The site on bacterial ATPase P poses a mixed chemical problem. An exposed strand offers backbone groups for hydrogen bonding, but its aromatic and aliphatic side chains are interspersed with lysines, and the helix beside it carries both acids and bases. A binder has to cover the nonpolar surface while accommodating these charges. All structures and binding outcomes described here are computed, and none is measured.

The target sequence is: MIQLNIPGNADAVIKNVVFDMNGTIAEDGIITDSVVQLLNELSKKVNIYVITSDTFGTASESVKDLIKCKLYIIKGKNSAEKKKDIVYKLGYSETVVIGNGHNDYAMFKQGFIGIGIMGVEGLSLKAALHCDIIIGKIEDAINLLLKPKRLIATLRY

The starting minibinder, of 65 residues, is: GLRLNLPDGKEGIVVEEHGLPWIRFLYKGRQHELLVLDYDKLSDDEVEEIAREYFSSVKRAVDRR

Structure prediction before any mutation:
């Protein structure tokens, strides 16, 4: 778990981190070695959940082979509501959500902290409206959690 | 939870965590887990088929290395 003491806010404990895969941890279908390493370092502190619509492909194989996480596959209609429902059931007040896509807007509204990734695929404006923080590189977003003083500095009053 | 017969004589299980049903199995020393959406609408045979497909996908990913 990660303890957060944010001045101007109630103390919080982070137990879960939910990542969308494509456009968030994966770029052009690839999860880089540095991202794999950071995710596995983070997995020592929190439960990592990865969302994907891809069952086959290089990034999906990296998740299955290299990253200590729990996987869920979402296809079809109502993907945004499905993501939100999972975040709710995990314990939404203890869950950080990280994504870039239009379908992430509902889980951003649900999670304790929302981090939008404005990377090579961009960040949906609808999703961005419900984020607490926007970060350009996924490595920097993961490091907000590994080095929580950075996260606290951004969110404090 | 529901026990699952996987390829190559391997076994899996469905476990509930946070009110969510997960297929869980070990492959080459590592635990793998898949969320089963709509679990309450699936037969045991349908869940096992999902688990067998996921296991085969994990095996391909791991063995490719």

In the starting model, the binder's fourth strand pairs with the target backbone at Leu71. Its second and third strands reach the target's Tyr49, Lys70 and Lys89, while its helix lies against the target helix bearing Glu61, Lys64 and Asp65. Each variant is made from, and compared with, the best design so far, called the reference.

The R30V and H32E variant probably binds less strongly than the starting design, according to the prediction. Both positions lie on the binder's fourth strand. Arg30 hydrogen-bonds to the target backbone at Asp65 and Ile67 and rests against Leu66, while the binder's His32 bonds to the backbone of target Lys64. Valine and glutamate side chains cannot donate such bonds, a plausible cause, but the variant has no reliable modelled placement and the mutations cannot be judged separately. Neither is kept.

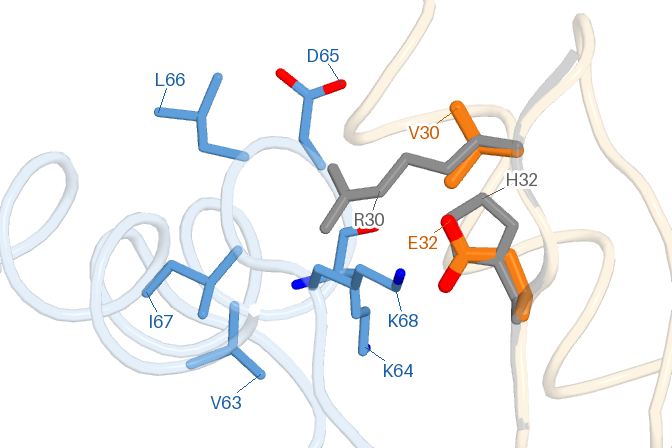
R30V and H32E are laid onto the reference pose beside target residues Val63 to Lys68, with old side chains in gray, new ones in orange and the target in blue. Here and below, any dashes link polar atoms that lie close in one sampled model; the text follows the consensus of the predictions, so the two can differ.

If H18N and L37D are introduced, the predicted verdict for binding is a large improvement. Binder loop position 18 touches target Leu90 with either side chain. In the loop after the fourth strand, however, Leu37 only grazes target Ile73, whereas Asp37 pairs backbone to backbone with it. The aspartate also contacts the target's Ile74, hydrogen-bonds to its Lys75 backbone and forms a salt bridge with its Lys82. Nearby, binder Leu35 gains a backbone bond to Ile73, and binder Asp38 a salt bridge to Lys82. These contacts point to L37D, although the mutations are not tested apart. Both enter the new reference.

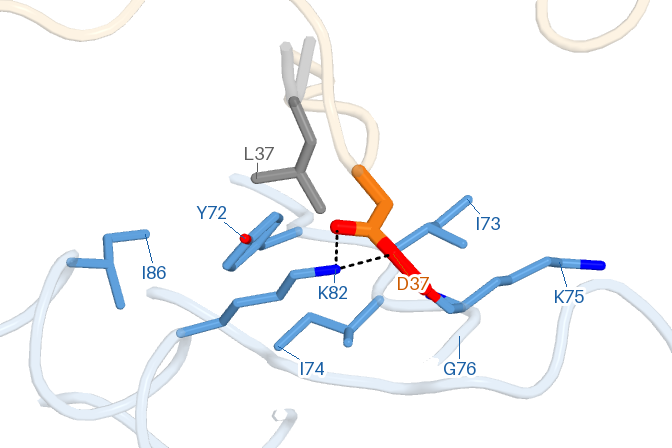
L37D is shown with target residues Tyr72 to Gly76, Lys82 and Ile86.

Following L35V, the binder is expected to hold the target far less tightly. On the fourth strand, valine keeps leucine's backbone bonds to target Leu71 and Ile73 and still meets target Tyr72. The only contact lost is the salt bridge from binder Glu33 to target Lys70. A shorter, beta-branched side chain may seat the strand differently, but the contacts do not explain so large a drop. Leu35 stays.

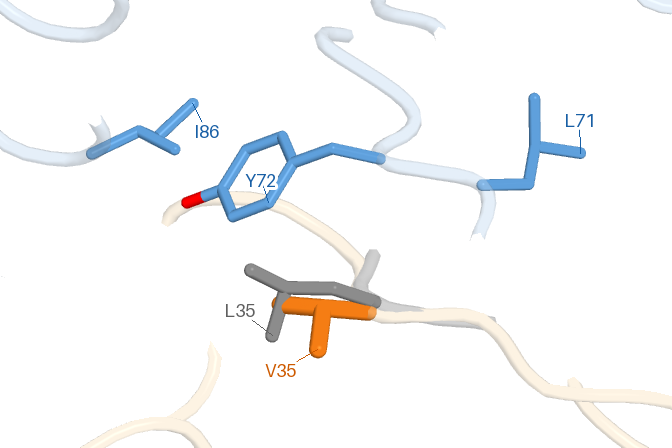
L35V is shown with target Leu71, Tyr72 and Ile86.

Binding-wise, the L20Y and L35V variant is predicted to be impaired. On the binder's third strand, Tyr20 retains leucine's contacts with target Ile86 and Lys89, reaches the target's Tyr72, and hydrogen-bonds to its Asp85 and Ile86 backbone. Binder Val35 again preserves the strand pairing, though neighbouring Leu34 loses target Ile73. The penalty is milder than for L35V alone, suggesting that the larger ring and its hydroxyl partly compensate. The reference stands.

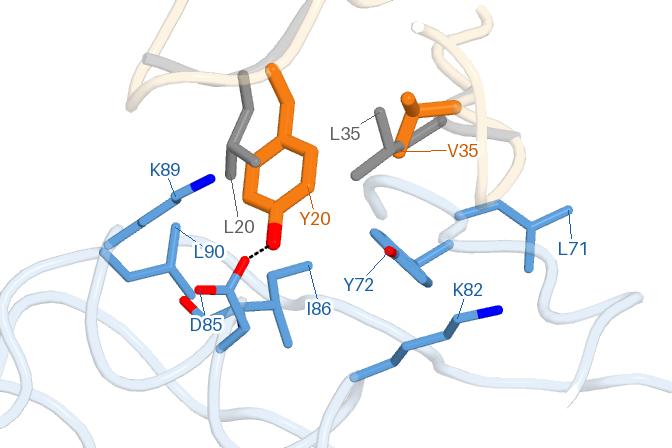
L20Y and L35V are shown among target residues including Tyr72, Asp85, Ile86 and Lys89.

The W22Q variant is predicted to bind less strongly. Trp22, on the binder's third strand, lies against target Tyr49 and Lys70, while glutamine leaves the tyrosine and scarcely reaches the lysine. An indole can cover both an aromatic neighbour and a lysine's hydrocarbon stem, so the loss of that broad surface is the likely cost. Trp22 is retained.

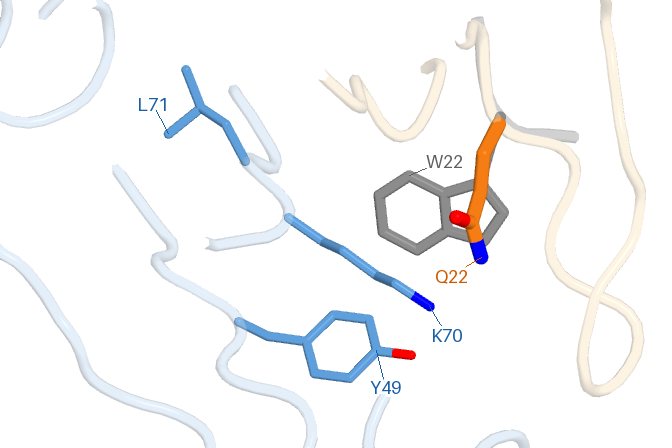
W22Q is shown with target Tyr49, Lys70 and Leu71.

If W22F and R30K are introduced, the computed verdict is impaired binding. The binder's Phe22 still meets target Tyr49 and Lys70, with a smaller ring, but its Lys30 loses arginine's hydrogen bond to the target's Asp65 backbone. Pairing with target Ile73 also disappears, while binder His32 regains its bond to target Lys64. Reduced aromatic area or lysine's shorter reach could be responsible, and neither mutation goes forward.

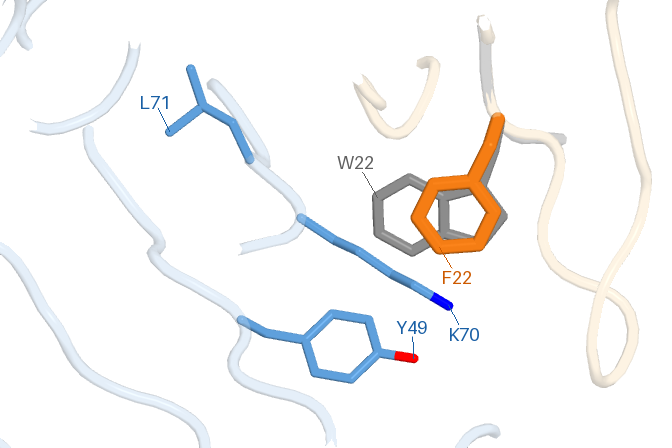
W22F is shown with target Tyr49, Lys70 and Leu71.

Following E33D and A51G, the binder is expected to bind about as tightly as the reference. On the fourth strand, Asp33 keeps the backbone bond to target Leu71 and still touches target Lys70, but lacks glutamate's salt bridge. Binder helix position 51 has no persistent target contact before or after. Pairing with target Ile73 lapses as binder Asp37 gains a hydrogen bond to target Tyr72, so gains may offset losses. The reference is unchanged.

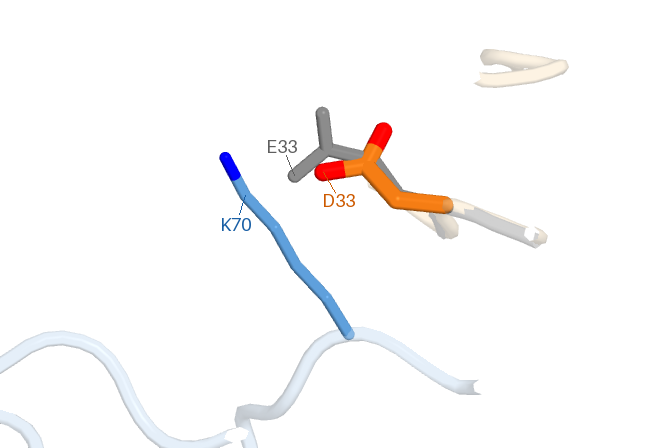
E33D is shown beside target Lys70.

In modelled binding, the E17M and R64K variant is severely impaired. Glu17, on the binder's second strand, forms a salt bridge with target Lys70, which methionine can touch but cannot neutralize. On the binder helix, lysine preserves arginine's salt bridge to target Glu61. Pairing with target Ile73 is lost too, though the preceding variant tolerates that. The missing acid is therefore the likelier cause, without clearing R64K. Both are dropped.

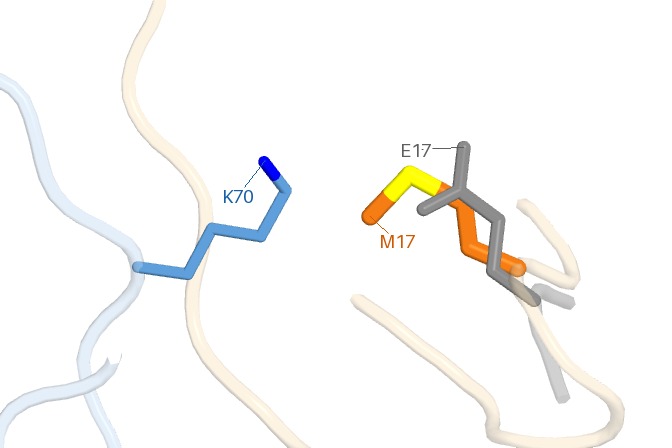
E17M is shown beside target Lys70.

The V62F variant probably binds more strongly, as modelled. Near the end of the binder helix, Val62 touches target Asp65, whereas phenylalanine lies against target Leu66, a more natural partner for a nonpolar group. The surroundings adjust: binder Arg30 moves its hydrogen bond to the Leu66 backbone, binder Tyr54 exchanges target Lys64 for target Phe56, and binder Ser57 loses its bond to Lys64. Better hydrophobic matching may underlie the gain. Phe62 joins the reference.

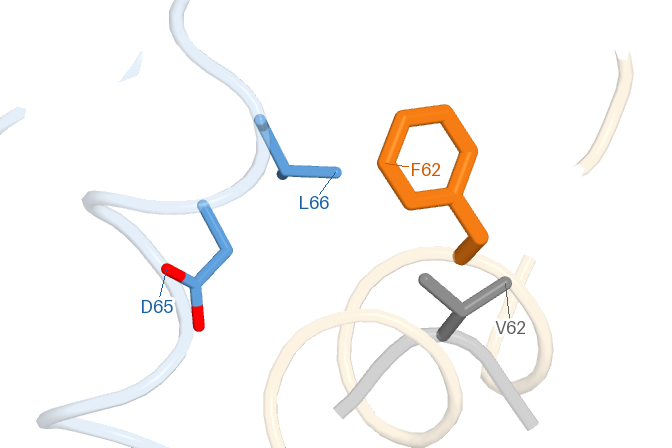
V62F is shown with target Asp65 and Leu66.

If E33Q is introduced, the prediction is a large impairment of binding. In the reference, binder Glu33 pairs with the backbone of target Leu71 and forms a salt bridge with target Lys70. Glutamine is nearly the same size but neutral, and the variant cannot be placed with confidence. Since aspartate is tolerated here even without a salt bridge, negative charge near Lys70 may matter more than one exact pairing. The mutation is rejected.

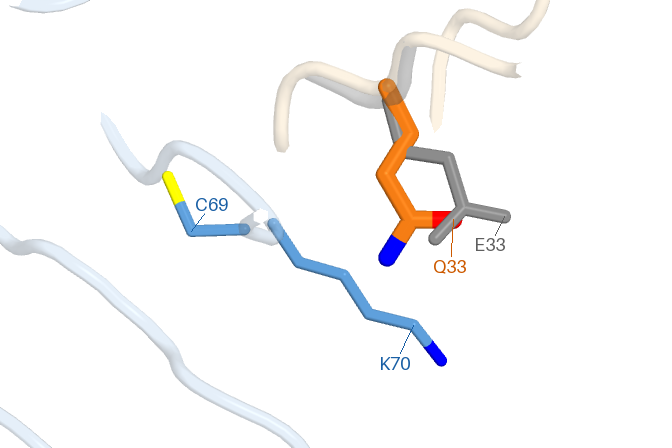
E33Q is laid onto the reference pose beside target Cys69 and Lys70.

Following L20Q and R30Q, the binder is predicted to bind far less tightly. Its Leu20 normally covers target Ile86 and Lys89, while its Arg30 bonds to the target's Leu66 backbone and touches Lys68. Glutamine makes the first position polar and removes the charge from the second. Either could hurt, but no dependable bound structure emerges to distinguish them. Both original residues stay.

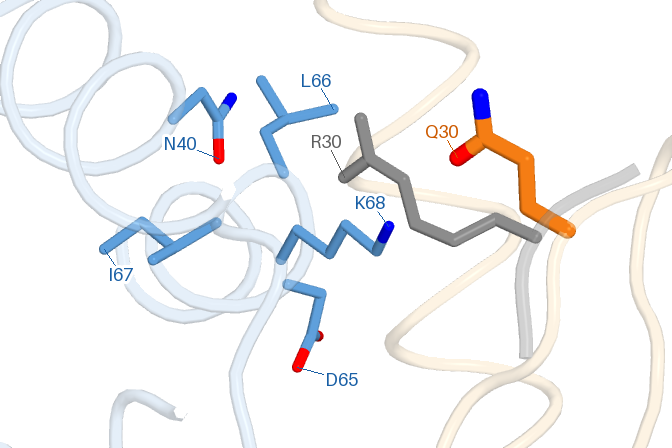
R30Q is laid onto the reference pose near target Asn40 and Asp65 to Lys68.

Binding-wise, the E17A and H32N variant is computed to be greatly impaired. Alanine removes the binder carboxylate that pairs with target Lys70, whereas asparagine replaces a histidine that only brushes target Asp65 in this reference. The variant's placement is uncertain, so its contacts are unknown. The result fits a need for binder Glu17, although that residue is again changed alongside another. Neither mutation is kept.

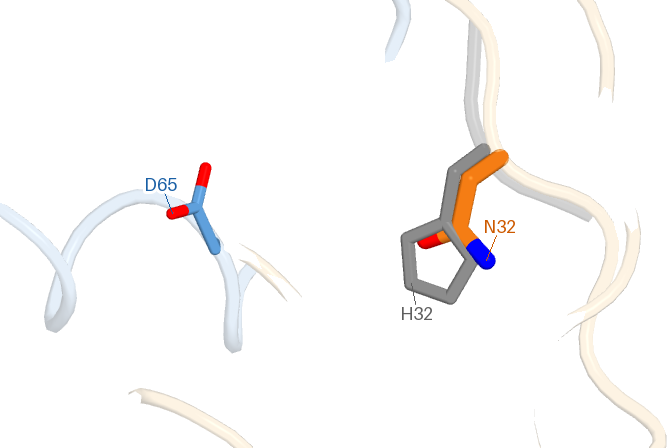
H32N is laid onto the reference pose beside target Asp65.

The D37I variant is expected to bind much less strongly. Binder Asp37 pairs with target Ile73, hydrogen-bonds to the target backbone at Lys75 and Gly76, and forms a salt bridge with target Lys82. An isoleucine side chain can neither accept hydrogen bonds nor balance a charge, and no convincing complex is found. This single mutation supports the inference that aspartate drives the earlier gain from H18N and L37D. Asp37 remains.

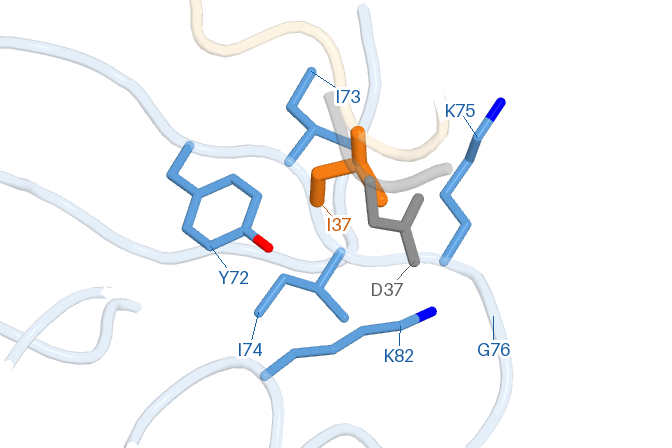
D37I is laid onto the reference pose with target Tyr72 to Gly76 and Lys82.

If E33D and F62Y are introduced, the predicted verdict is improved binding. This time binder Asp33 keeps the salt bridge to target Lys70 as well as the backbone bond to target Leu71. Binder Tyr62 leaves target Leu66 and only skims Asp65. Elsewhere, the binder's Arg30 returns to the target's Asp65 backbone, its His32 bonds to the backbone of target Lys64, and its Tyr54 moves from target Phe56 back to Lys64. The benefit may come from this reseating along the target helix, but neither mutation can take sole credit. Both are carried forward.

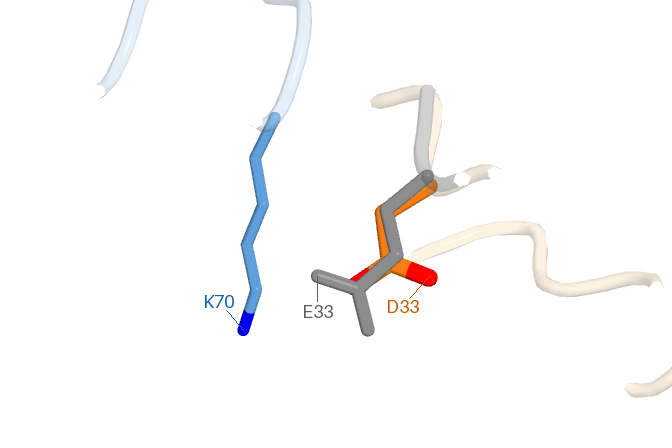
E33D is shown next to target Lys70.

Following D37F and D38G, the binder is expected to hold the target much less tightly. In the binder loop, Phe37 keeps the backbone bond to target Ile73 and touches target Tyr72 and Lys82. It loses the hydrogen bonds to the target's Lys75 and Gly76, however, and Gly38 makes no lasting contact, leaving Lys82 without these acidic partners. Aromatic packing apparently cannot replace the polar network. Both aspartates are retained.

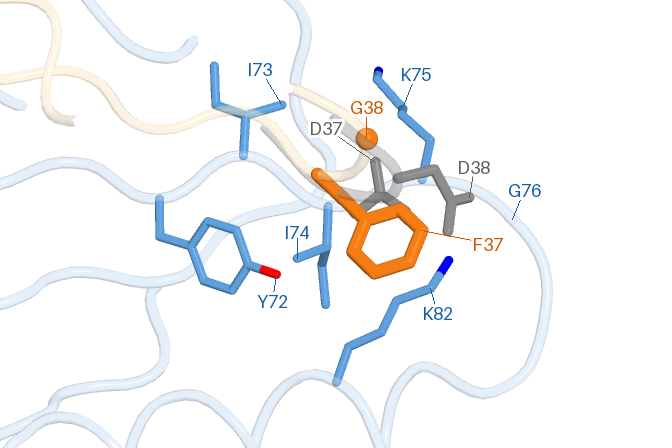
D37F and D38G are shown with target Tyr72 to Gly76 and Lys82.

In predicted binding, the W22Y and A61K variant is heavily impaired. Tyrosine shrinks the binder ring that covers target Tyr49 and Lys70. On the binder helix, lysine replaces a small alanine lying against target Glu61 and Asp65. Those acids might favor its charge, but there may be little room, and target Lys64 is close. With no trustworthy placement for the variant, the cause remains open. Neither mutation is adopted.

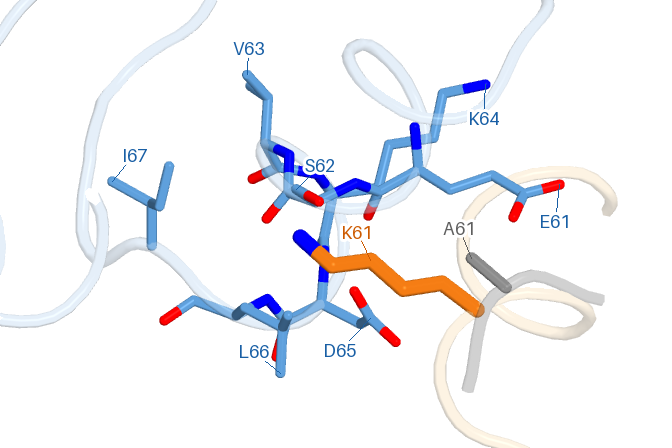
A61K is laid onto the reference pose along target residues Glu61 to Ile67.

The best design overall carries H18N, E33D, L37D and V62Y. It has a confidently modelled interface and is predicted to bind far better than the start.

Its sequence is: GLRLNLPDGKEGIVVEENGLPWIRFLYKGRQHDLLVDDYDKLSDDEVEEIAREYFSSVKRAYDRR

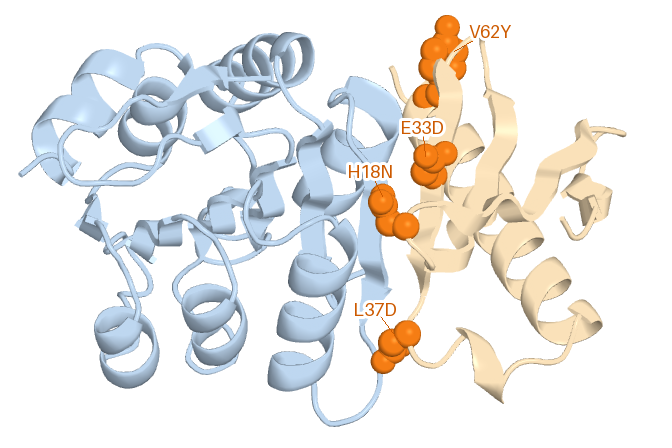
The whole final complex shows the target in pale blue and the binder in pale orange, with side chains that differ from the start as orange spheres.

The predictions favor a binder that pairs its fourth strand with target Leu71 and Ile73 and supplies acids to the lysines at either end. The clearest preference is for aspartate at binder position 37, which meets the target backbone at Lys75 and Gly76 and, with binder Asp38, balances target Lys82. Around target Lys70, they favor glutamate or aspartate at binder position 33 and, less certainly, glutamate at 17. Between these charged ends, the binder does best with leucine at 35 against target Tyr72 and tryptophan at 22 against target Tyr49 and Lys70. Leucine at 20 covers target Ile86 and Lys89, and tyrosine there is untested alone.

Along the target helix, the favored binder has an aromatic residue at 62, though direct packing does not fully explain that preference. Arg30, His32 and a small Ala61 complete this face of the binder, on the weaker evidence of paired mutations. The predictions argue against neutralizing the binder's interface acids, placing a hydrophobic side chain at 37, shortening Leu35 to valine, or giving up the broad ring at 22.